Client: A leucine on one helix of my target, Protein MIX23 from Polyphaga, lies against tyrosine and isoleucine side chains of a nanobody. I'd like to understand the site around it.

The target sequence: MSLAITECGDFSAFQEAVKNMRKIDDLIISTLNTAIPTDSFHPDGESACKDLHKKLEEGNSQRTNVIKNCITVTANRVKELREKRDTNAEDISLSKALRSEQTKLRMLQVELTVEDLVQQRTAKVFHEKCRKYYKPL

The starting nanobody: QVQLVESGGGLVQPGGSLRLSCAASGFTFSIYIMIWVRQAPGKGPEWIAYILSFIDINRDDSTKGRFTISRDNAKNTLYLQMTSLKPEDTALYYCARNGESITEIAYRGPGTQVTVSS

This is the structural model for those sequences.
Amino acid sequence: MSLAITECGDFSAFQEAVKNMRKIDDLIISTLNTAIPTDSFHPDGESACKDLHKKLEEGNSQRTNVIKNCITVTANRVKELREKRDTNAEDISLSKALRSEQTKLRMLQVELTVEDLVQQRTAKVFHEKCRKYYKPL
Amino acid sequence: QVQLVESGGGLVQPGGSLRLSCAASGFTFSIYIMIWVRQAPGKGPEWIAYILSFIDINRDDSTKGRFTISRDNAKNTLYLQMTSLKPEDTALYYCARNGESITEIAYRGPGTQVTVSS
């Protein structure tokens, strides 16, 4: 089920939506810490790590898809405006709209880079905690 | 403007089942973590389960396997399916939306009473 498609128009609302969706990472790590509170081996550790890893991957995929969908929508808008500007070079309104959408596209592309870094940071914490239990990590 | 309204509680015999509902309004339901919490008389709140989109996490060992959290984003409704009910499940059940951290409750409903007795 696609989320946040209605949030692509307003970048501030989009950022808040992604920020809220990222809270699942905090919940997963907190739950993992409850299941494996120390470095000592815990019999339920493998099951907890496998289940929570799947949930982490699901959350990662959802956020990445939301960001990529908005990049696609905004990139198409930029292409449309650029074509119109090329045949109406004197239209200040078109030039301003194009620059605004180009800025939004760049901000979305940065957000995708930020998302990758957030995912890498959470994955590092997860794998360090689960190293003894979930070997395919 | 945020409103959470629970329903579906009542009196049920041990071993029975109930489905609680929480109707949400005043916010973009689909992007928030939603929570079921219960509170028995004289006890502190007990956080049962969390859900974001289709990802659910049960934090309460005593209800794991018996209680399932779910949501319908099209209807702005949160659900708690309870089975194999026990007298110790007797409590006020309420839904909540967390705040800036997963340990905060920013909004909660008034709750629905579940009573499990013969």
């Amino acid at each position: 089920m696609s989320l946040a498609i209605t949030e692509c128009g307003d970048f501030s609302a989009f950022q808040e939506a992604v920020k809220n969706m990222r809270k699942i990472d905090d919940l997963i790590i907190s739950t993992l810490n409850t299941a494996i509170p120390t470095d000592s081996f815990h019999p339920d550790g493998e099951s907890a790590c496998k289940d929570l890893h799947k949930k982490l991957e699901e959350g990662n995929s959802q956020r990445t898809n939301v960001i990529k969908n908005c990049i696609t929508v905004t990139a198409n808008r930029v292409k449309e405006l650029r074509e119109k500007r090329d045949t109406n070079a004197e239209d200040i309104s078109l030039s301003k709209a194009l620059r605004s959408e180009q800025t939004k596209l760049r901000m979305l592309q940065v957000e995708l880079t930020v998302e990758d870094l957030v995912q890498q940071r959470t994955a590092k914490v997860f794998h360090e905690k689960c190293r003894k239990y979930y070997k395919p990590l | 403007q945020v409103q959470l309204v629970e329903s579906g509680g009542g009196l049920v015999q041990p071993g029975g089942s109930l489905r609680l509902s929480c109707a949400a309004s005043g916010f973009t339901f689909s992007i928030y973590i939603m929570i079921w919490v219960r509170q028995a008389p004289g006890k502190g709140p007990e956080w049962i389960a969390y859900i974001l989109s289709f990802i659910d996490i049960n934090r309460d060992d005593s209800t794991k396997g018996r209680f399932t959290i779910s949501r319908d984003n099209a209807k702005n409704t949160l659900y708690l399916q309870m089975t194999s009910l026990k007298p110790e499940d007797t409590a006020l059940y309420y839904c909540a939306r967390n705040g800036e951290s997963i340990t905060e409750i920013a909004y909660r409903g008034p709750g629905t009473q579940v009573t499990v007795s013969s």

Consultant: That is target Leu27, on a mostly helical surface that mixes greasy residues such as Met21 and Ile24 with charged ones such as Lys19 and Glu58. All the structures and binding effects we discuss are computed predictions, not measurements. Numbering runs sequentially along each chain and follows no antibody scheme. Each round is compared with the working design, the best so far, which begins as your starting nanobody.

Client: Phe54→Ser in the binder's CDR2 loop: keep or toss, binding-wise?

Consultant: Toss; predicted binding worsens sharply. Phe54 rests against target Glu58, and the serine variant has no reliable docked arrangement. Losing the ring's surface may matter here, though that doesn't establish that the position needs a ring.

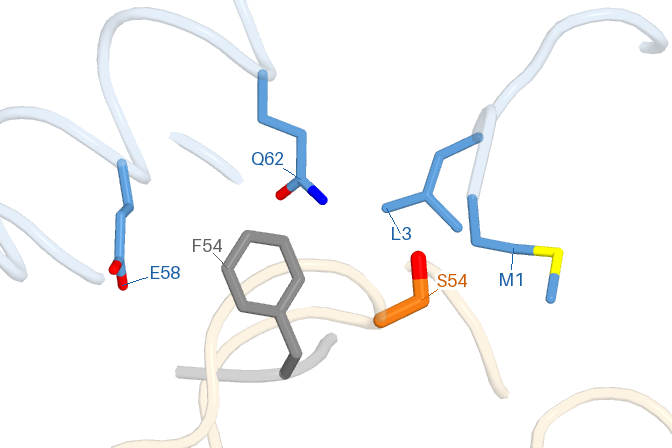
Phe54→Ser is overlaid on the earlier pose, with the old side chain gray, the new one orange, and target Met1, Leu3, Glu58 and Gln62 blue. Only one of the repeated predictions is pictured each time, with dashes for its possible hydrogen bonds; the text follows the consensus of the predictions, so the two can differ.

Client: Could Ile31→Val in CDR1 give the binder a tighter hold on the target?

Consultant: No, the modelled hold stays similar. Both side chains touch target Ala17, so isoleucine's extra carbon seems dispensable. The working design retains Ile31.

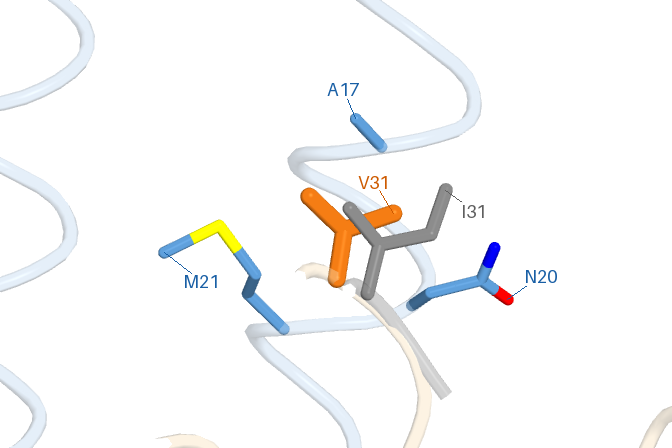
Ile31→Val is shown with target Ala17, Asn20 and Met21.

Client: Does Glu100→Leu in CDR3 confer improved recognition of the target?

Consultant: No, predicted recognition is far worse. Glu100 forms a salt bridge with target Lys19, which uncharged leucine cannot do. The variant finds no convincing placement, plausibly because that charge pair helps position the loop.

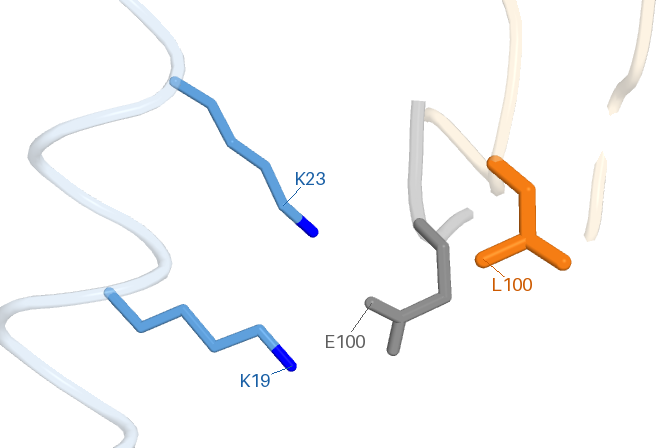
Glu100→Leu is overlaid on the earlier pose beside target Lys19 and Lys23.

Client: Is the Asn98→Phe variant, also in CDR3, worth pursuing for binding?

Consultant: No, it is expected to bind much worse. Asn98 only grazes target Lys23, yet with phenylalanine the docking becomes uncertain. That faint contact doesn't explain the loss; perhaps the ring crowds the loop.

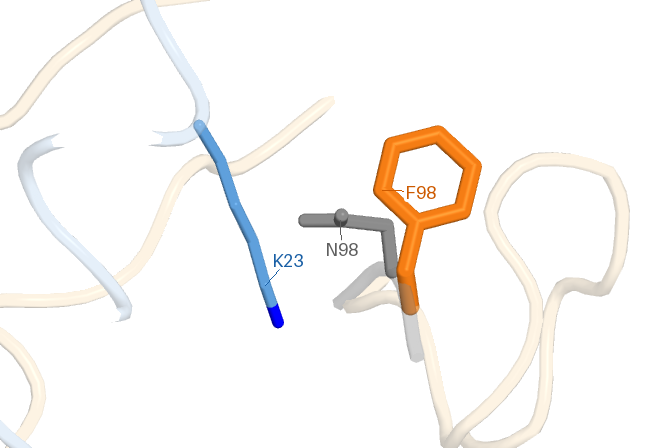
Asn98→Phe is overlaid on the earlier pose beside target Lys23.

Client: So if I introduce Ser30→Leu + Ile55→Val, in CDR1 and CDR2, does binding go down?

Consultant: Yes, computed binding drops steeply, leaving no trustworthy pose. Ser30 just brushes target Leu3, whereas Ile55 nestles among target Ile24, Lys55 and Glu58. Shortening it could loosen that packing, but either swap might be responsible.

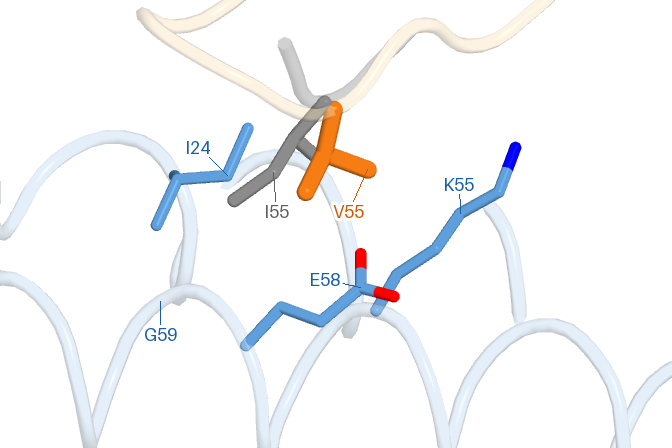
Ile55→Val is overlaid on the earlier pose among target Ile24, Lys55, Glu58 and Gly59.

Client: Comment on whether Tyr32→His + Ile55→Trp favours or disfavours binding to the target.

Consultant: It strongly disfavours predicted binding, and the complex is no longer well defined. Tyr32 in CDR1 lies against target Asn20, and histidine offers a smaller ring. Tryptophan may be too bulky for the space Ile55 fills. I can't separate those effects.

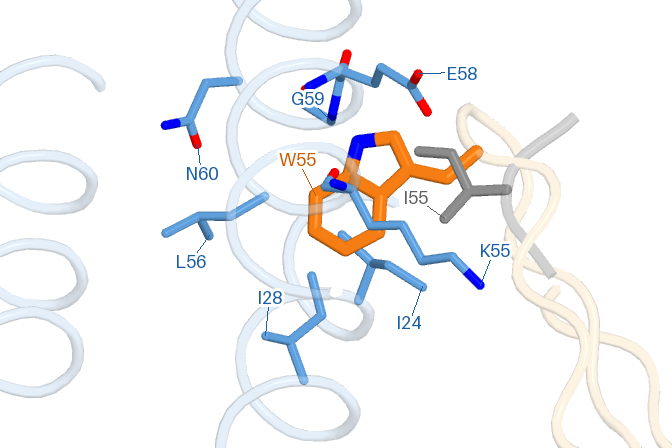
Ile55→Trp is overlaid on the earlier pose near target Ile24, Ile28, Lys55 and Glu58.

Client: Thr103→Asp in CDR3: keep or toss?

Consultant: Keep; predicted binding improves, and Asp103 enters the working design. Neither residue makes a lasting contact with the target, so the contacts don't explain the gain. The added negative charge might suit this lysine-bearing site or influence the loop's shape.

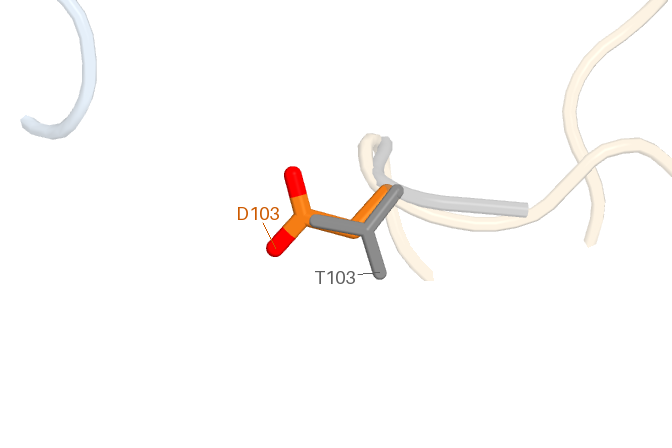
Thr103→Asp is shown with no target residue close enough to draw.

Client: Could Ile57→Phe in CDR2 give a tighter hold?

Consultant: No, a looser hold is predicted. Ile57 sits against target Leu27, Ile28 and Thr31. Phenylalanine keeps Leu27 and Ile28 but trades Thr31 for target Ile24 and Lys55. Binder Arg59 also loses its contact with Thr31, while binder Glu100 gains a backbone hydrogen bond to target Lys23. The new contacts apparently fail to make up for the fit around Thr31, so Ile57 stays.

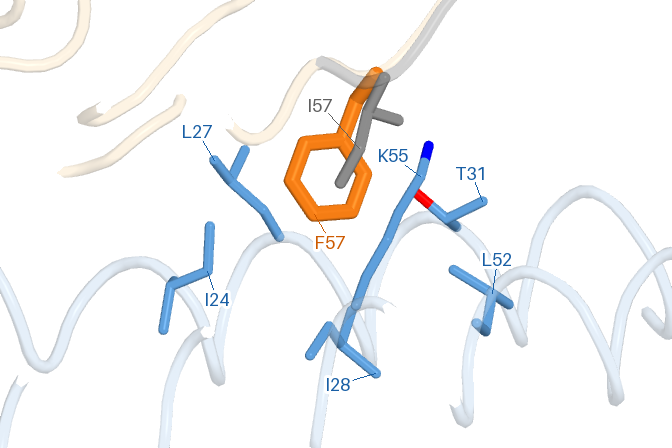
Ile57→Phe is shown with target Ile24, Leu27, Ile28, Thr31, Leu52 and Lys55.

Client: Does Ile102→Gln in CDR3 improve recognition?

Consultant: No, modelled recognition worsens greatly, with no dependable binding position. In the working design, Ile102 covers target Lys23, Asp26 and Leu27. It probably matches the leucine and the hydrocarbon stem of the lysine better than a flexible, polar amide does.

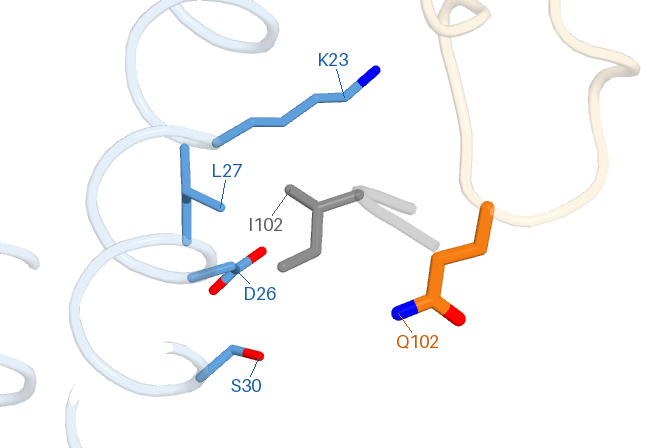
Ile102→Gln is overlaid on the earlier pose beside target Lys23, Asp26, Leu27 and Ser30.

Client: Is the Glu100→Gly variant worth pursuing?

Consultant: No, it is predicted to bind far worse. The salt bridge to target Lys19 disappears, glycine merely skims target Lys23, and the binder shifts position. Since leucine also fares badly here, the missing carboxylate is the likeliest common cause.

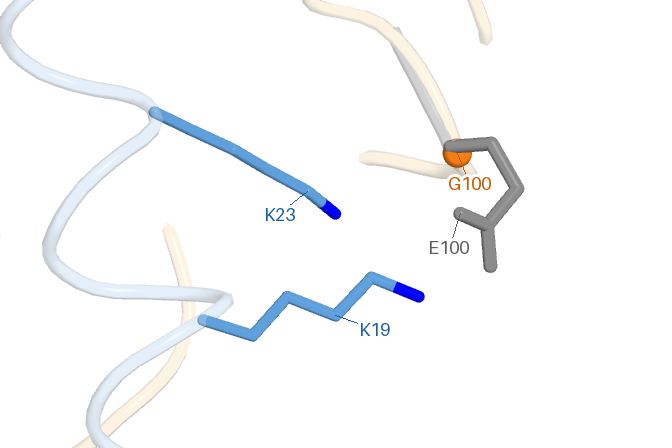
Glu100→Gly is shown with target Lys19 and Lys23.

Client: If I introduce Tyr32→Ile + Ile57→Ser, does binding go down?

Consultant: Yes, expected binding falls a long way, and no clear pose emerges. The pair removes both the ring on target Asn20 and the hydrophobic cover over target Leu27, Ile28 and Thr31. Either loss could matter, and this round isolates neither.

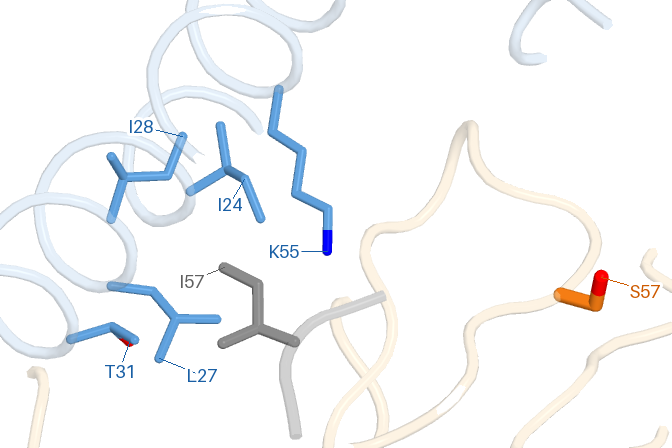
Ile57→Ser is overlaid on the earlier pose near target Ile24, Leu27, Ile28, Thr31 and Lys55.

Client: Comment on whether Ile102→Tyr favours or disfavours binding.

Consultant: It heavily disfavours computed binding, and the variant can't be placed with confidence. Tyrosine has plenty of surface to offer target Lys23, Asp26 and Leu27, but its long, flat ring presumably fits poorly where compact isoleucine sits.

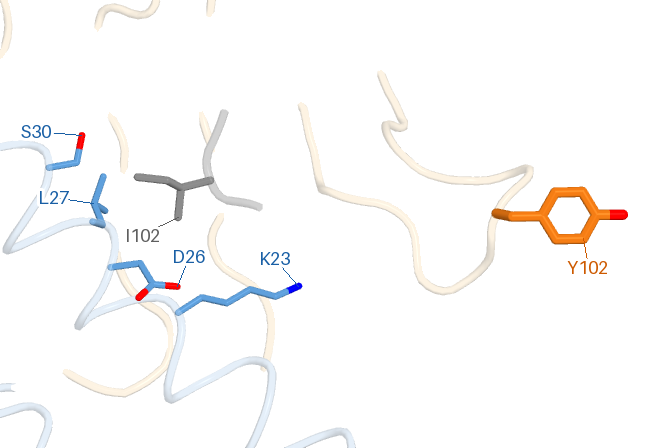
Ile102→Tyr is overlaid on the earlier pose beside target Lys23, Asp26, Leu27 and Ser30.

Client: And Ile102→Thr: keep or toss?

Consultant: Toss; predicted binding is much worse, again without a settled pose. Threonine branches near the backbone as isoleucine does, but it is shorter and carries a hydroxyl. Together with glutamine and tyrosine, it suggests that the patch by target Leu27 needs both the size and the greasiness of isoleucine.

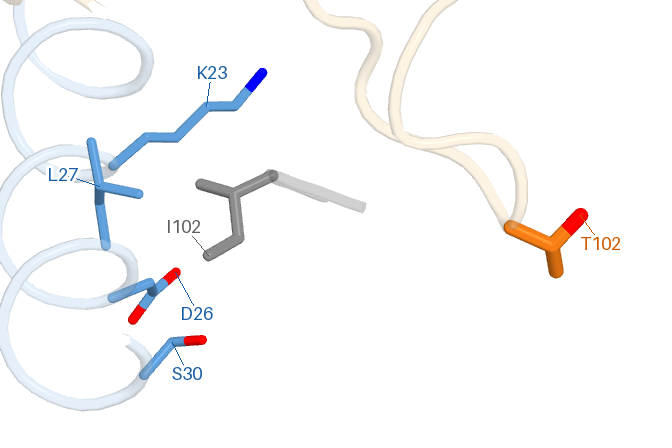
Ile102→Thr is overlaid on the earlier pose beside target Lys23, Asp26, Leu27 and Ser30.

Client: Could Ile57→Met tighten the hold?

Consultant: No, the modelled hold is far looser, and the docking is unreliable. Methionine is hydrophobic, but unbranched and flexible. Since phenylalanine also loses ground, I infer that target Leu27, Ile28 and Thr31 select for shape as well as hydrophobicity.

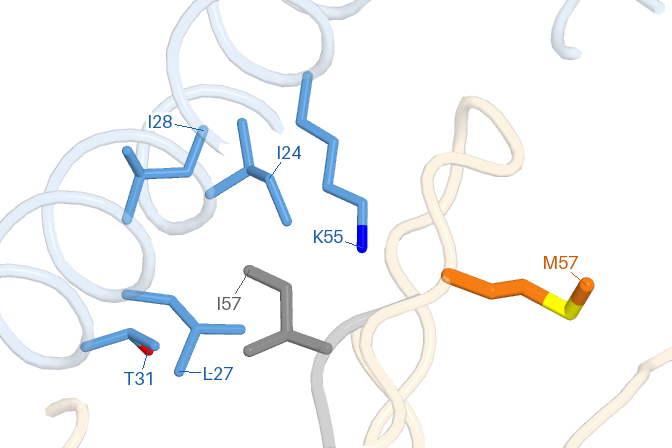
Ile57→Met is overlaid on the earlier pose near target Ile24, Leu27, Ile28, Thr31 and Lys55.

Client: Does Ile31→Val + Ser53→Tyr confer improved recognition?

Consultant: Yes, predicted recognition improves, and both swaps join Asp103 in the working design. Ser53 in CDR2, which hydrogen-bonds to target Gln62 in the starting design, leans on target Leu3 going into this round. Tyr53 instead lies against target Met21 and Gln62. Val31 keeps target Ala17 and adds Met21, while binder Ile33 gains contact with target Ile24.

Aromatic rings often pack well against methionine. Valine alone is neutral in the earlier round, which points toward tyrosine, but tyrosine never appears alone and the two may cooperate.

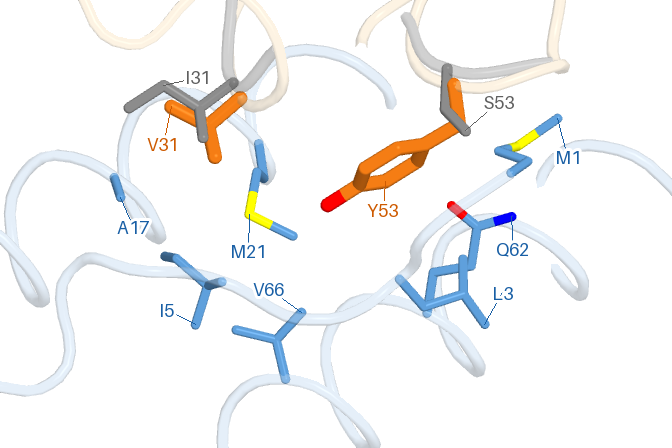
Ile31→Val + Ser53→Tyr is shown with target residues including Leu3, Ala17, Met21 and Gln62.

Client: Is the Phe54→Asn variant worth pursuing for binding?

Consultant: Yes, it is predicted to bind better, so Asn54 is carried forward. Phe54 now touches target Met1, Glu58 and Gln62, whereas asparagine only brushes Met1 and Glu58. Reduced contact doesn't explain a gain, and polarity alone can't, given serine's poor showing. Asparagine may suit the loop's turn, or neighbouring Tyr53 may make a ring here unnecessary; the serine variant lacks that tyrosine.

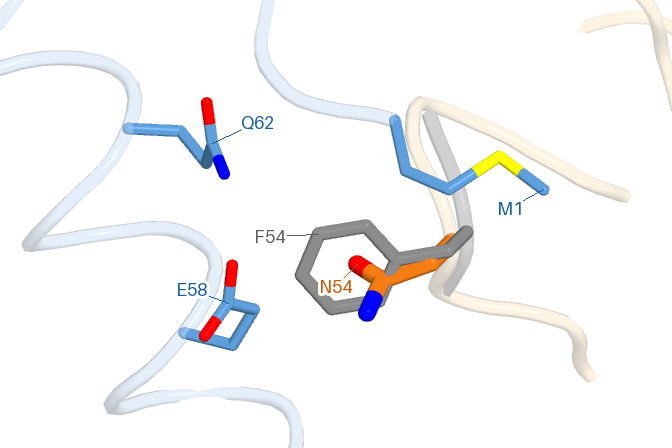
Phe54→Asn is shown with target Met1, Glu58 and Gln62.

Client: Which design comes out best overall?

Consultant: The one carrying Ile31→Val + Ser53→Tyr + Phe54→Asn + Thr103→Asp. Its predicted binding is far better than the starting design's, and its interface is modelled with confidence.

Its sequence: QVQLVESGGGLVQPGGSLRLSCAASGFTFSVYIMIWVRQAPGKGPEWIAYILYNIDINRDDSTKGRFTISRDNAKNTLYLQMTSLKPEDTALYYCARNGESIDEIAYRGPGTQVTVSS

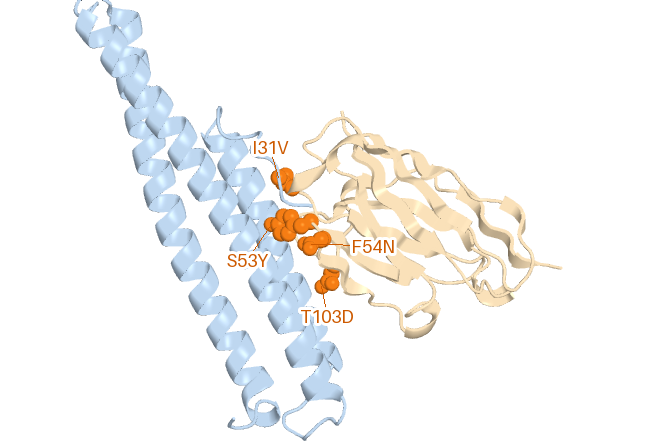
The whole final complex shows the target in pale blue and the binder in pale orange, with side chains that differ from the start as orange spheres.

Client: So what does this target want from a binder?

Consultant: The predictions favour closely fitted hydrophobic side chains along the target's Met21, Ile24, Leu27 and Ile28. Isoleucine beats every alternative tried at binder positions 57 and 102, both touching Leu27. Binder Ile55 and Tyr32 also look worth keeping, though that evidence comes from paired swaps. Binder Ile33, Tyr50 and Leu52 add packing, and Arg59 hydrogen-bonds to target Ser30 and Thr31, but these positions go untested.

The predictions also favour Glu100 for its salt bridge to target Lys19, and Tyr53 with Val31 over target Met21. Asn54 helps when Tyr53 is present, and Asp103 helps without any steady contact. They argue against removing the charge at binder position 100, putting a bulky ring at 98, or replacing the isoleucines at 57 and 102 with polar, aromatic or more flexible side chains.